A phenylalanine on a helix of the target, the excinuclease ABC C subunit domain protein from Cyanobacteriota, marked the binding site. Its ring belonged to a hydrophobic patch bordered by charged side chains, which an 81-residue helical minibinder covered.

Target sequence: MPESIQQEAQAIVDSLAFIPFQDCIALSKEFRELPMSAGIYAVKHRTLGILYIGKTRTLRDRFRSGHKALLWAFIEELKVTDIRIAFYQLDFIQWIQLSSELESLIIQAINPPYNVRIPARD

Starting binder: QSSMNVVFYFLKADGSPNDEVAKVAKKLRKRLREILKEARKSGDEEKGYEISFEVMEDFKKFIIENFGYTDESLEEYYLSQ

The predicted pose of the binder on its target:
Amino acid sequence: MPESIQQEAQAIVDSLAFIPFQDCIALSKEFRELPMSAGIYAVKHRTLGILYIGKTRTLRDRFRSGHKALLWAFIEELKVTDIRIAFYQLDFIQWIQLSSELESLIIQAINPPYNVRIPARD
Amino acid sequence: QSSMNVVFYFLKADGSPNDEVAKVAKKLRKRLREILKEARKSGDEEKGYEISFEVMEDFKKFIIENFGYTDESLEEYYLSQ
């Protein structure tokens, strides 16, 4: 097991956490500020922190249709102006070889509330 | 799938022109929780999300038809906030 994958995952965690909310990408109709590249992304809330971690082949396309985290934000009455997107770009090789392990390690490290199943209280 | 799905999720009370829209949104949130609870109970969460997204699209159509919004007017309203 290479130590470099855990170090890379931690660097991504730090990058997503360190980006100030005001520098993250605001929600918009076209998401033109998101790149067409692959990446790991965080759905962040102004005060609650990272709500969701995911990966996608194309960052700009991921948010143009329905997204589980945005559905839960609606259900929980979070304001749209309090939600922004942070991302970390992956090149093609990183995407093919590492993206699944990176995502898993990052989700495990952050444990975002919208990545888990809906609470059993229902 | 339309890019407008994201905008639709963010129609809160201050983005709604009257109390009737707010009442529909409250009932919609309750219904979505029920759909997702049932899907988890039956072991078919992906189907639950598919149904939920269809319901959200129906809600968007309802707002457009009953309050005179278009896809462009919803975006204009949202951006003016």
């Amino acid at each position: 097991m290479p130590e470099s994958i855990q170090q890379e995952a931690q660097a991504i965690v730090d990058s997503l956490a360190f980006i100030p909310f005001q520098d993250c990408i605001a929600l918009s109709k076209e998401f033109r500020e998101l790149p067409m590249s692959a990446g790991i992304y965080a759905v962040k809330h102004r005060t609650l922190g990272i709500l969701y971690i995911g990966k996608t082949r194309t960052l700009r396309d991921r948010f143009r249709s329905g997204h589980k985290a945005l559905l839960w934000a609606f259900i929980e009455e979070l304001k749209v102006t309090d939600i922004r997107i942070a991302f970390y770009q992956l090149d093609f090789i990183q995407w093919i070889q590492l993206s699944s392990e990176l995502e898993s390690l990052i989700i495990q490290a952050i444990n975002p509330p919208y990545n888990v199943r809906i609470p059993a209280r229902d | 799938q339309s890019s407008m799905n994201v905008v639709f999720y963010f129609l809160k009370a201050d983005g709604s022109p009257n109390d009737e829209v707010a009442k529909v949104a409250k009932k919609l949130r309750k219904r979505l929780r029920e759909i997702l609870k049932e899907a988890r109970k039956s072991g078919d969460e992906e189907k639950g999300y598919e149904i939920s997204f269809e319901v959200m699209e129906d809600f968007k159509k309802f707002i457009i038809e009953n309050f005179g919004y278009t896809d462009e007017s919803l975006e204009e309203y949202y951006l003016s906030q």

In the starting model, the binder's second helix lay across target Phe74 and Ile75, its first and third helices met Leu70 and Leu71, and its fourth reached the loop bearing Leu27 and Lys29. All structures and binding effects were computed, not measured, and may be mistaken. Each trial mutated the incumbent, the best binder so far, which was replaced only when a variant improved on it.

## Trial 1: positions 10, 12 and 75

After mutation of phenylalanine 10 to leucine, lysine 12 to arginine and glutamate 75 to aspartate, the binder was predicted to bind about as before. Leu10 gave up the packing on target Leu27, Leu70, Val80 and Ile83, and Arg12 only grazed Lys79 and Val80. In possible compensation, Asp75 formed a salt bridge with target Lys29, and binder Phe8 reached target Ala73 and Phe74.

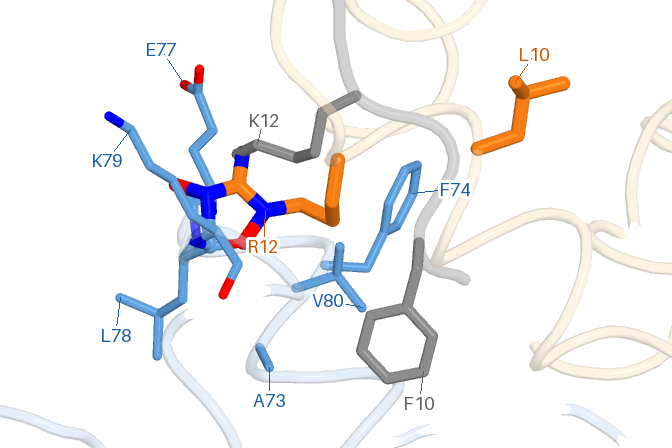
Phenylalanine 10 to leucine and lysine 12 to arginine near target Phe74 and Val80, with the old binder laid onto the new pose (old side chains gray, new orange, target blue). Only one of the repeated predictions is pictured each time, with dashes for its possible hydrogen bonds; the text goes by what most predictions agree on, which may be fewer bonds.

## Trial 2: position 75

Carrying glutamate 75 to isoleucine, the binder was modelled as far weaker than the incumbent. Glu75 had rested against target Lys29, and the variant could not be placed reliably. A branched hydrocarbon presumably suited that charged neighbor less than an acid did.

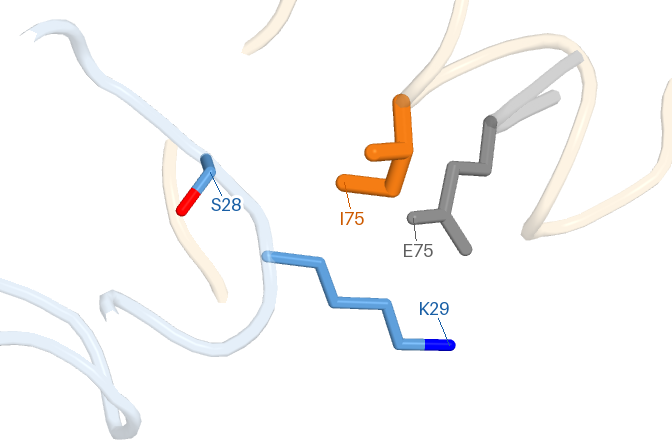
Glutamate 75 to isoleucine beside target Ser28 and Lys29.

## Trial 3: position 53

The phenylalanine 53 to valine variant was predicted to bind much less strongly. The ring had covered target Gly66, His67 and Leu71. No dependable pose emerged, but valine was plausibly too short to span that surface.

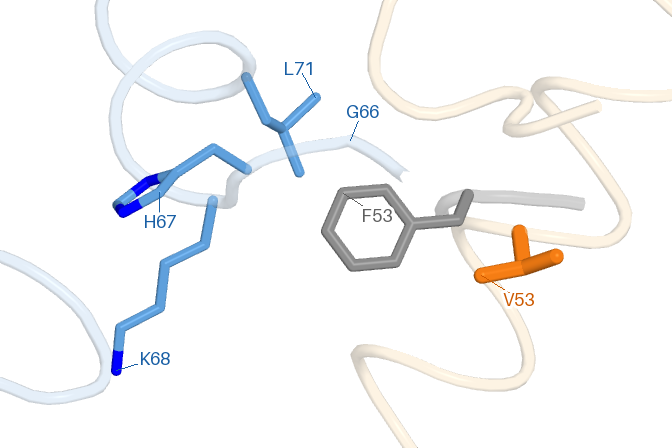
Phenylalanine 53 to valine with target Gly66, His67, Lys68 and Leu71.

## Trial 4: position 49

For tyrosine 49 to threonine, the computed verdict was a large loss. Tyr49 had packed against target Lys68 and Leu71 and hydrogen-bonded to Trp72. The variant's placement was uncertain; threonine kept a hydroxyl but likely lacked the reach for either role.

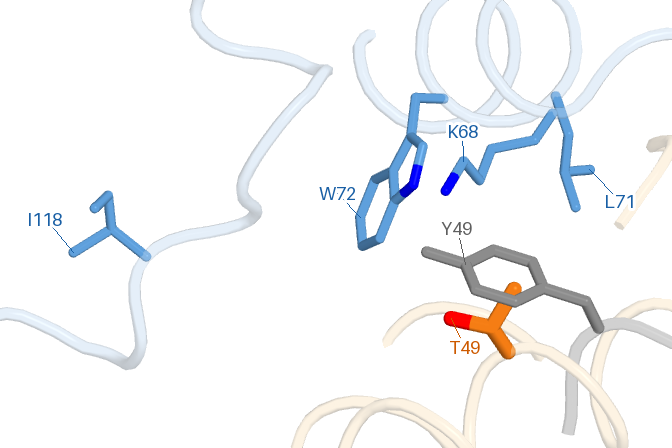
Tyrosine 49 to threonine among target Lys68, Leu71, Trp72 and Ile118.

## Trial 5: position 59

The phenylalanine 59 to tyrosine variant's predicted affinity increased, and it became the incumbent. Neither ring touched the target consistently, so direct contacts did not explain the gain. New packing of binder Phe8 on target Ser28 and binder Ala25 on target Phe74 suggested an indirect effect on how the helices sat.

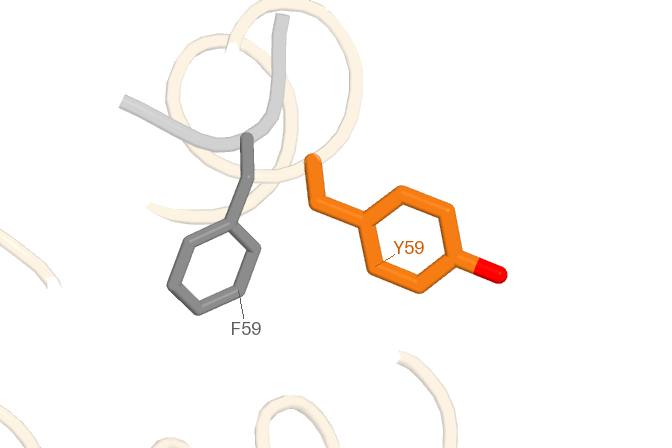
Phenylalanine 59 to tyrosine, with no target residue close enough to draw.

## Trial 6: position 29

With arginine 29 to tryptophan, affinity was expected to fall sharply. From the second helix, Arg29 had hydrogen-bonded to the backbone of target Phe74 while lying along Phe74, Ile75 and Glu77. The variant had no trustworthy pose, and a rigid indole probably could not mimic that flexible chain and polar tip.

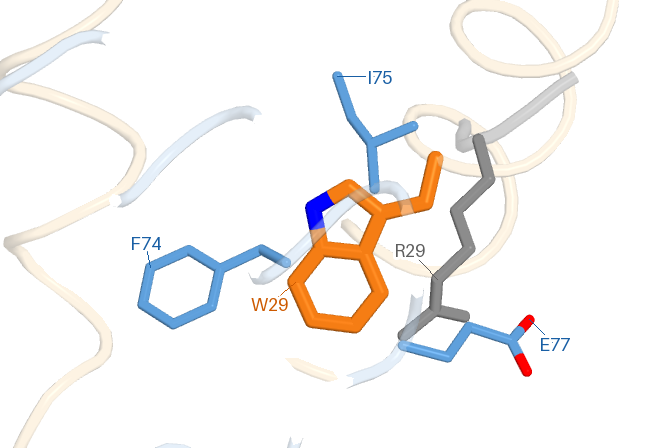
Arginine 29 to tryptophan beside target Phe74, Ile75 and Glu77.

## Trial 7: position 7

After mutation of valine 7 to lysine, the binder was predicted to bind far more loosely. In the incumbent, Val7 sat against target Leu70, whereas Lys7 merely brushed Lys29. Binder Phe8 left target Ser28 and met Phe74, and binder Leu11 lost target Ala73 and Phe74. A charge facing the hydrophobic patch may have unseated the first helix.

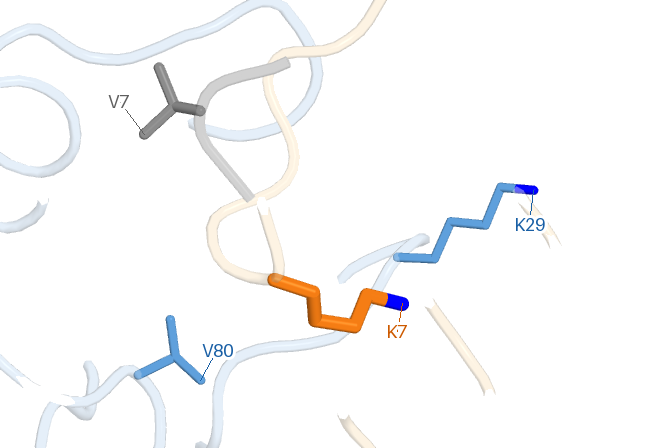
Valine 7 to lysine near target Lys29 and Val80, with the old binder laid onto the new pose.

## Trial 8: position 8

Carrying phenylalanine 8 to leucine, the binder was modelled as stronger than the incumbent, which it replaced. Leu8 kept target Leu27 and Ser28 but released Val80. Binder Asn5 gained a hydrogen bond to the backbone of target Phe63 and packing on Arg64 and Ser65, although binder Asp71 lost its salt bridge to target Lys29. The smaller side chain perhaps let the binder's adjoining loop settle closer.

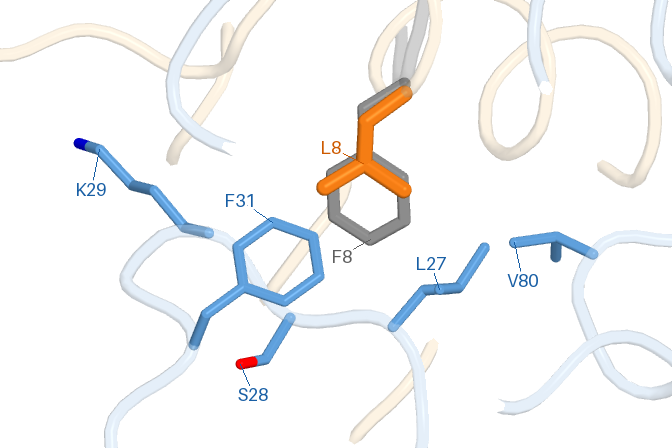
Phenylalanine 8 to leucine with target Leu27, Ser28 and Val80.

## Trial 9: position 49

The tyrosine 49 to alanine variant was predicted to bind less strongly. Tyr49 had contacted target Lys68, Leu71, Trp72 and Ile118, with hydrogen bonds to Trp72 and the Arg117 backbone; alanine scarcely reached Leu71. Binder Glu45 also lost its salt bridge to target Arg117. New packing of binder Ser52 on target Leu71 apparently did not make up for the ring.

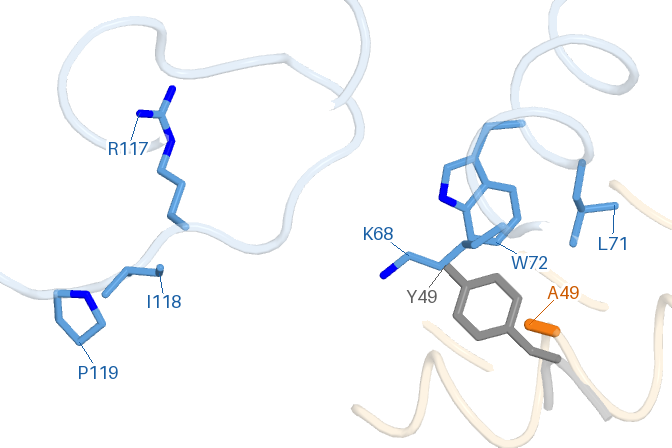
Tyrosine 49 to alanine among target Lys68, Leu71, Trp72 and Arg117.

## Trial 10: position 10

For phenylalanine 10 to tryptophan, the computed verdict was neutral. In this incumbent Phe10 leaned on target Phe74, and tryptophan did the same. The larger ring seemed to fit without finding a new partner.

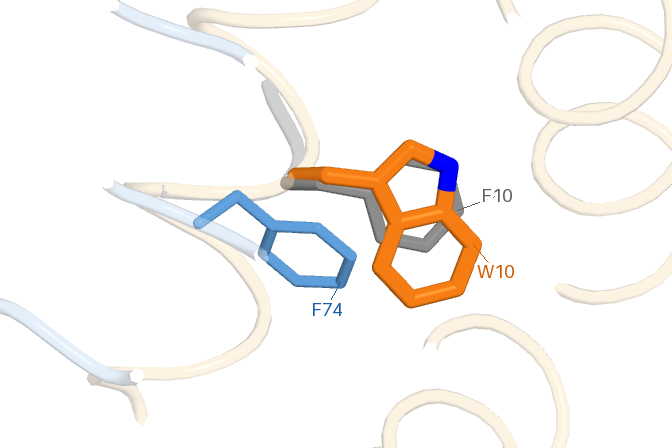
Phenylalanine 10 to tryptophan beside target Phe74.

## Trial 11: positions 2, 12 and 39

With serine 2 to proline, lysine 12 to isoleucine and alanine 39 to glycine, predicted affinity increased, and all were carried forward. Ser2 had only skimmed target Lys29, whereas Pro2 hydrogen-bonded to it through the backbone and packed against Glu30. Ile12 kept the contact with target Val80, and Gly39 dropped a marginal one with Ile118. Binder Leu36, Arg40 and Glu45 also left target Ile118, while binder Glu46 gained a salt bridge to target Lys68. No single mutation could be credited.

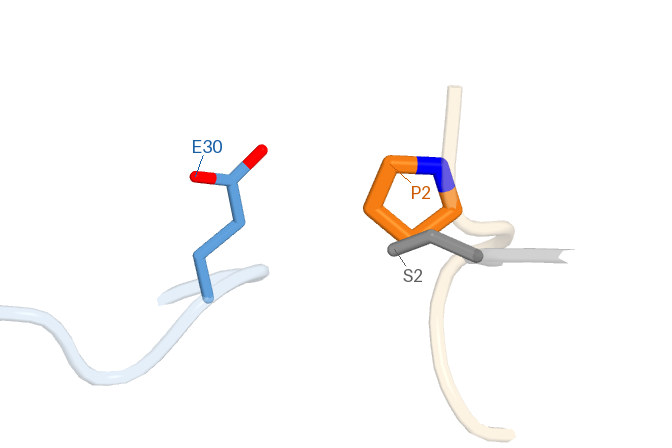
Serine 2 to proline beside target Glu30.

## Trial 12: positions 5, 10 and 75

With asparagine 5 to histidine, phenylalanine 10 to isoleucine and glutamate 75 to lysine, affinity was expected to fall. His5 hydrogen-bonded to the target backbone at Gly66 instead of Phe63, and Ile10 stayed on Phe74. Lys75 left target Lys29 for a salt bridge with Glu30, and binder Pro2 lost both residues. Disturbance of that target loop may have contributed, but the mutations were not separated.

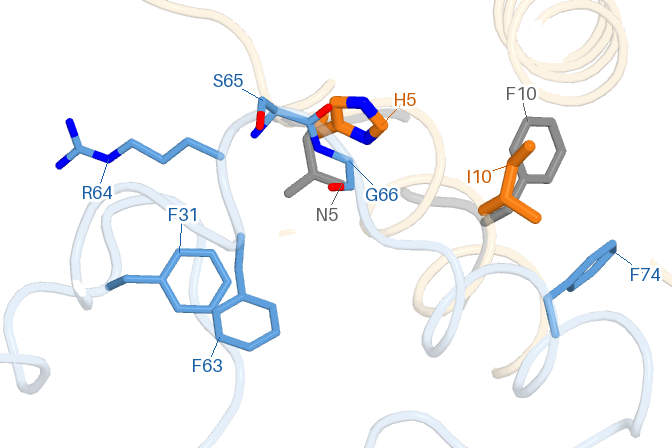
Asparagine 5 to histidine and phenylalanine 10 to isoleucine with target Phe63, Gly66 and Phe74.

## Trial 13: position 45

After mutation of glutamate 45 to leucine, the binder was predicted to bind much as before. A glancing contact between its third helix and target Pro119 became steady packing, but extra hydrophobic surface at this edge appeared to be worth little.

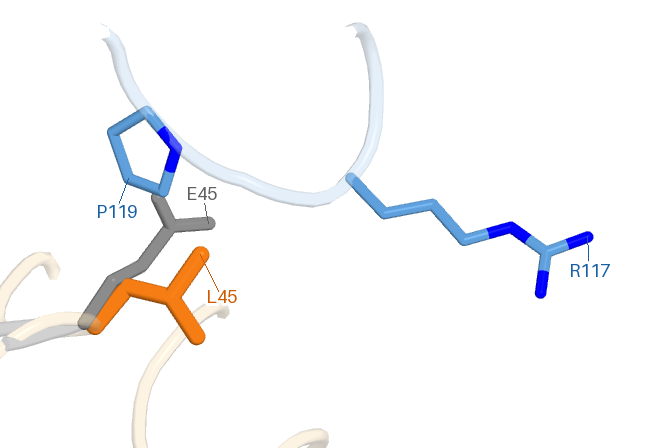
Glutamate 45 to leucine near target Arg117 and Pro119.

## Trial 14: position 5

Carrying asparagine 5 to aspartate, the binder was modelled as about equal to the incumbent. Asp5 stayed against target Arg64 and Ser65 and moved its hydrogen bond from the backbone of Phe63 to that of Gly66. This stretch seemed to accept either small polar side chain.

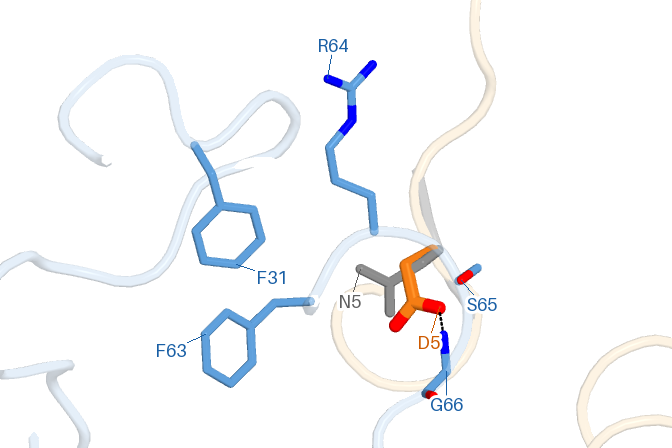
Asparagine 5 to aspartate with target Phe63, Arg64, Ser65 and Gly66.

## Trial 15: positions 12, 28 and 46

The variant combining isoleucine 12 to leucine, leucine 28 to tryptophan and glutamate 46 to glutamine was predicted to bind much less strongly. Leu12 still met target Val80, but Trp28 lost the packing on Phe74, and uncharged Gln46 lost the salt bridge to Lys68. Excess bulk, the missing charge or both could have been responsible.

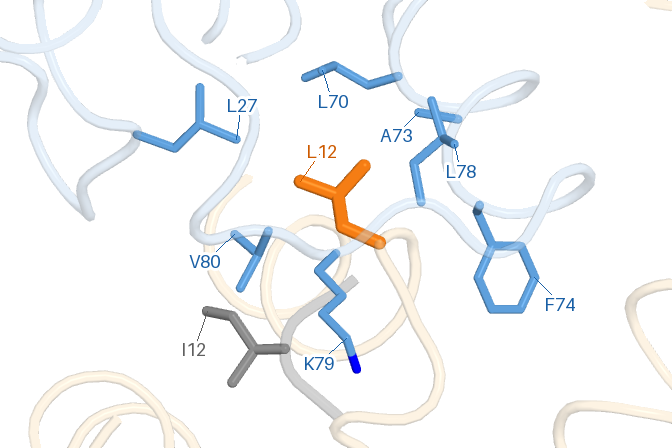
Isoleucine 12 to leucine near target Phe74 and Val80, with the old binder laid onto the new pose.

## Trial 16: positions 2, 11 and 78

For proline 2 to alanine, leucine 11 to valine and tyrosine 78 to histidine, the computed verdict was a large loss. The binder shifted, with Ala2 detached from target Lys29 and Glu30, and Val11 from Leu70, Ala73, Phe74 and Val80. His78 kept Val80 and the hydrogen bond to the Leu27 backbone but no longer packed on Leu27. Shortening binder Leu11 was a plausible cause, though it was not tested alone.

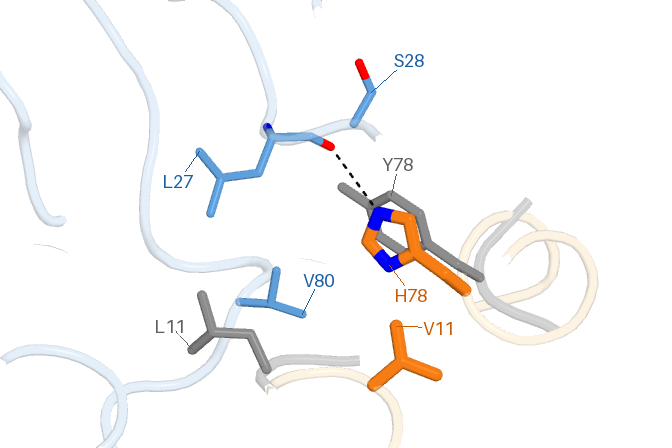
Leucine 11 to valine and tyrosine 78 to histidine near target Leu27, Ser28 and Val80, with the old binder laid onto the new pose.

## Trial 17: position 29

The arginine 29 to leucine variant's predicted affinity decreased greatly. Leucine retained target Ile75 and Glu77 but lost both the packing and the backbone hydrogen bond at Phe74, which binder Ala25 also left. As with tryptophan, hydrophobic bulk appeared to be no substitute for arginine's long, hydrogen-bonding side chain.

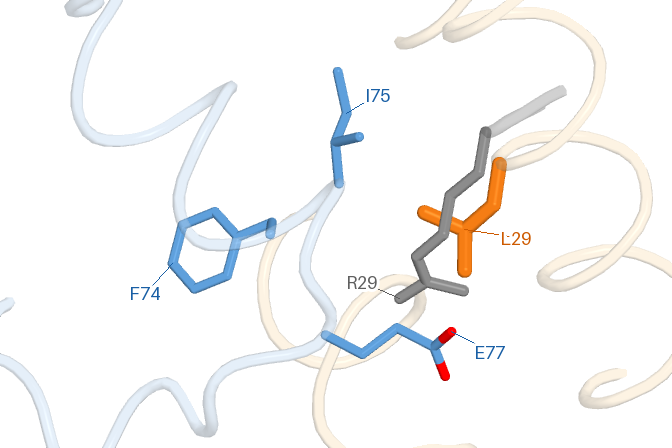
Arginine 29 to leucine beside target Phe74, Ile75 and Glu77.

## Trial 18: positions 2, 5 and 29

With proline 2 to tyrosine, asparagine 5 to tyrosine and arginine 29 to valine, affinity was expected to fall steeply. The pose moved, and neither tyrosine held the former contacts around target Lys29 and Phe63. Val29 touched target Phe74 and Ile75 without the hydrogen bond. The loss was consistent with the other Arg29 replacements, although the bulky loop residues may have shared the blame.

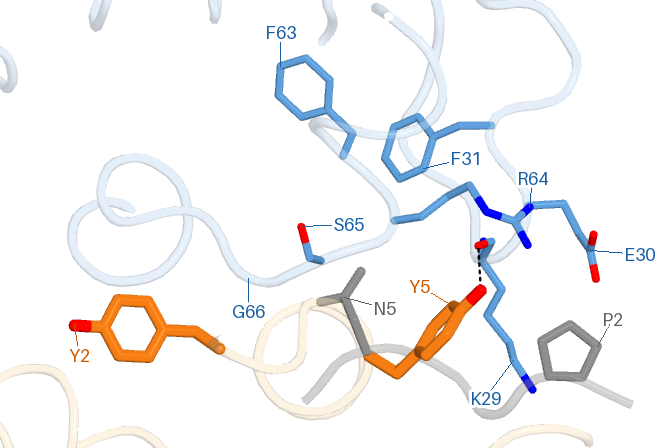
Proline 2 to tyrosine and asparagine 5 to tyrosine with target Lys29, Glu30, Phe63 and Gly66.

## The final design and the site's preferences

The best design came from trial 11 and was predicted to bind far better than the start. It carried serine 2 to proline, phenylalanine 8 to leucine, lysine 12 to isoleucine, alanine 39 to glycine and phenylalanine 59 to tyrosine.

Final binder: QPSMNVVLYFLIADGSPNDEVAKVAKKLRKRLREILKEGRKSGDEEKGYEISFEVMEDYKKFIIENFGYTDESLEEYYLSQ

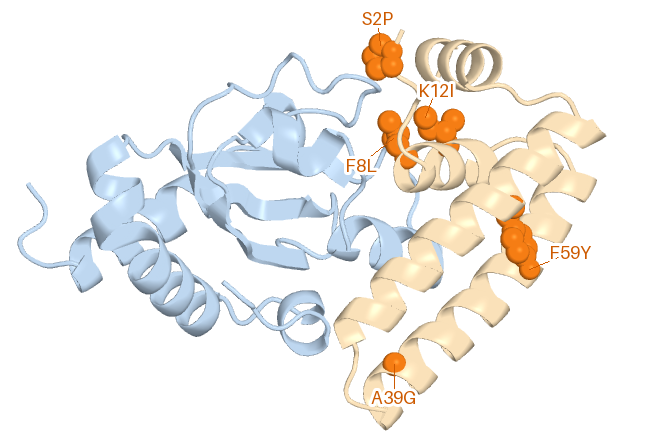
The final complex, with the target pale blue, the binder pale orange and side chains that differ from the start as orange spheres.

The predictions favored a hydrophobic cradle around target Leu70, Leu71 and Phe74, built from binder Val7, Leu11, Leu28, Leu32 and Met56, with large aromatic side chains at Tyr49 and Phe53. They also favored binder Arg29, which combined packing with a hydrogen bond to the target backbone. At the rim, the preferred binder had leucine at position 8, a small polar residue at 5 and an acid at 75 beside target Lys29, while tyrosine at 59 appeared to help indirectly. Support for binder Pro2, Leu11, Leu28, Glu46 and Tyr78 came only from contacts and combined mutations, and Leu32 and Met56 were never varied.

Binder positions 10 and 45 tolerated some change. The predictions disfavored shrinking the rings at 49 and 53, placing lysine at 7 or isoleucine at 75, and exchanging Arg29 for a hydrophobic side chain.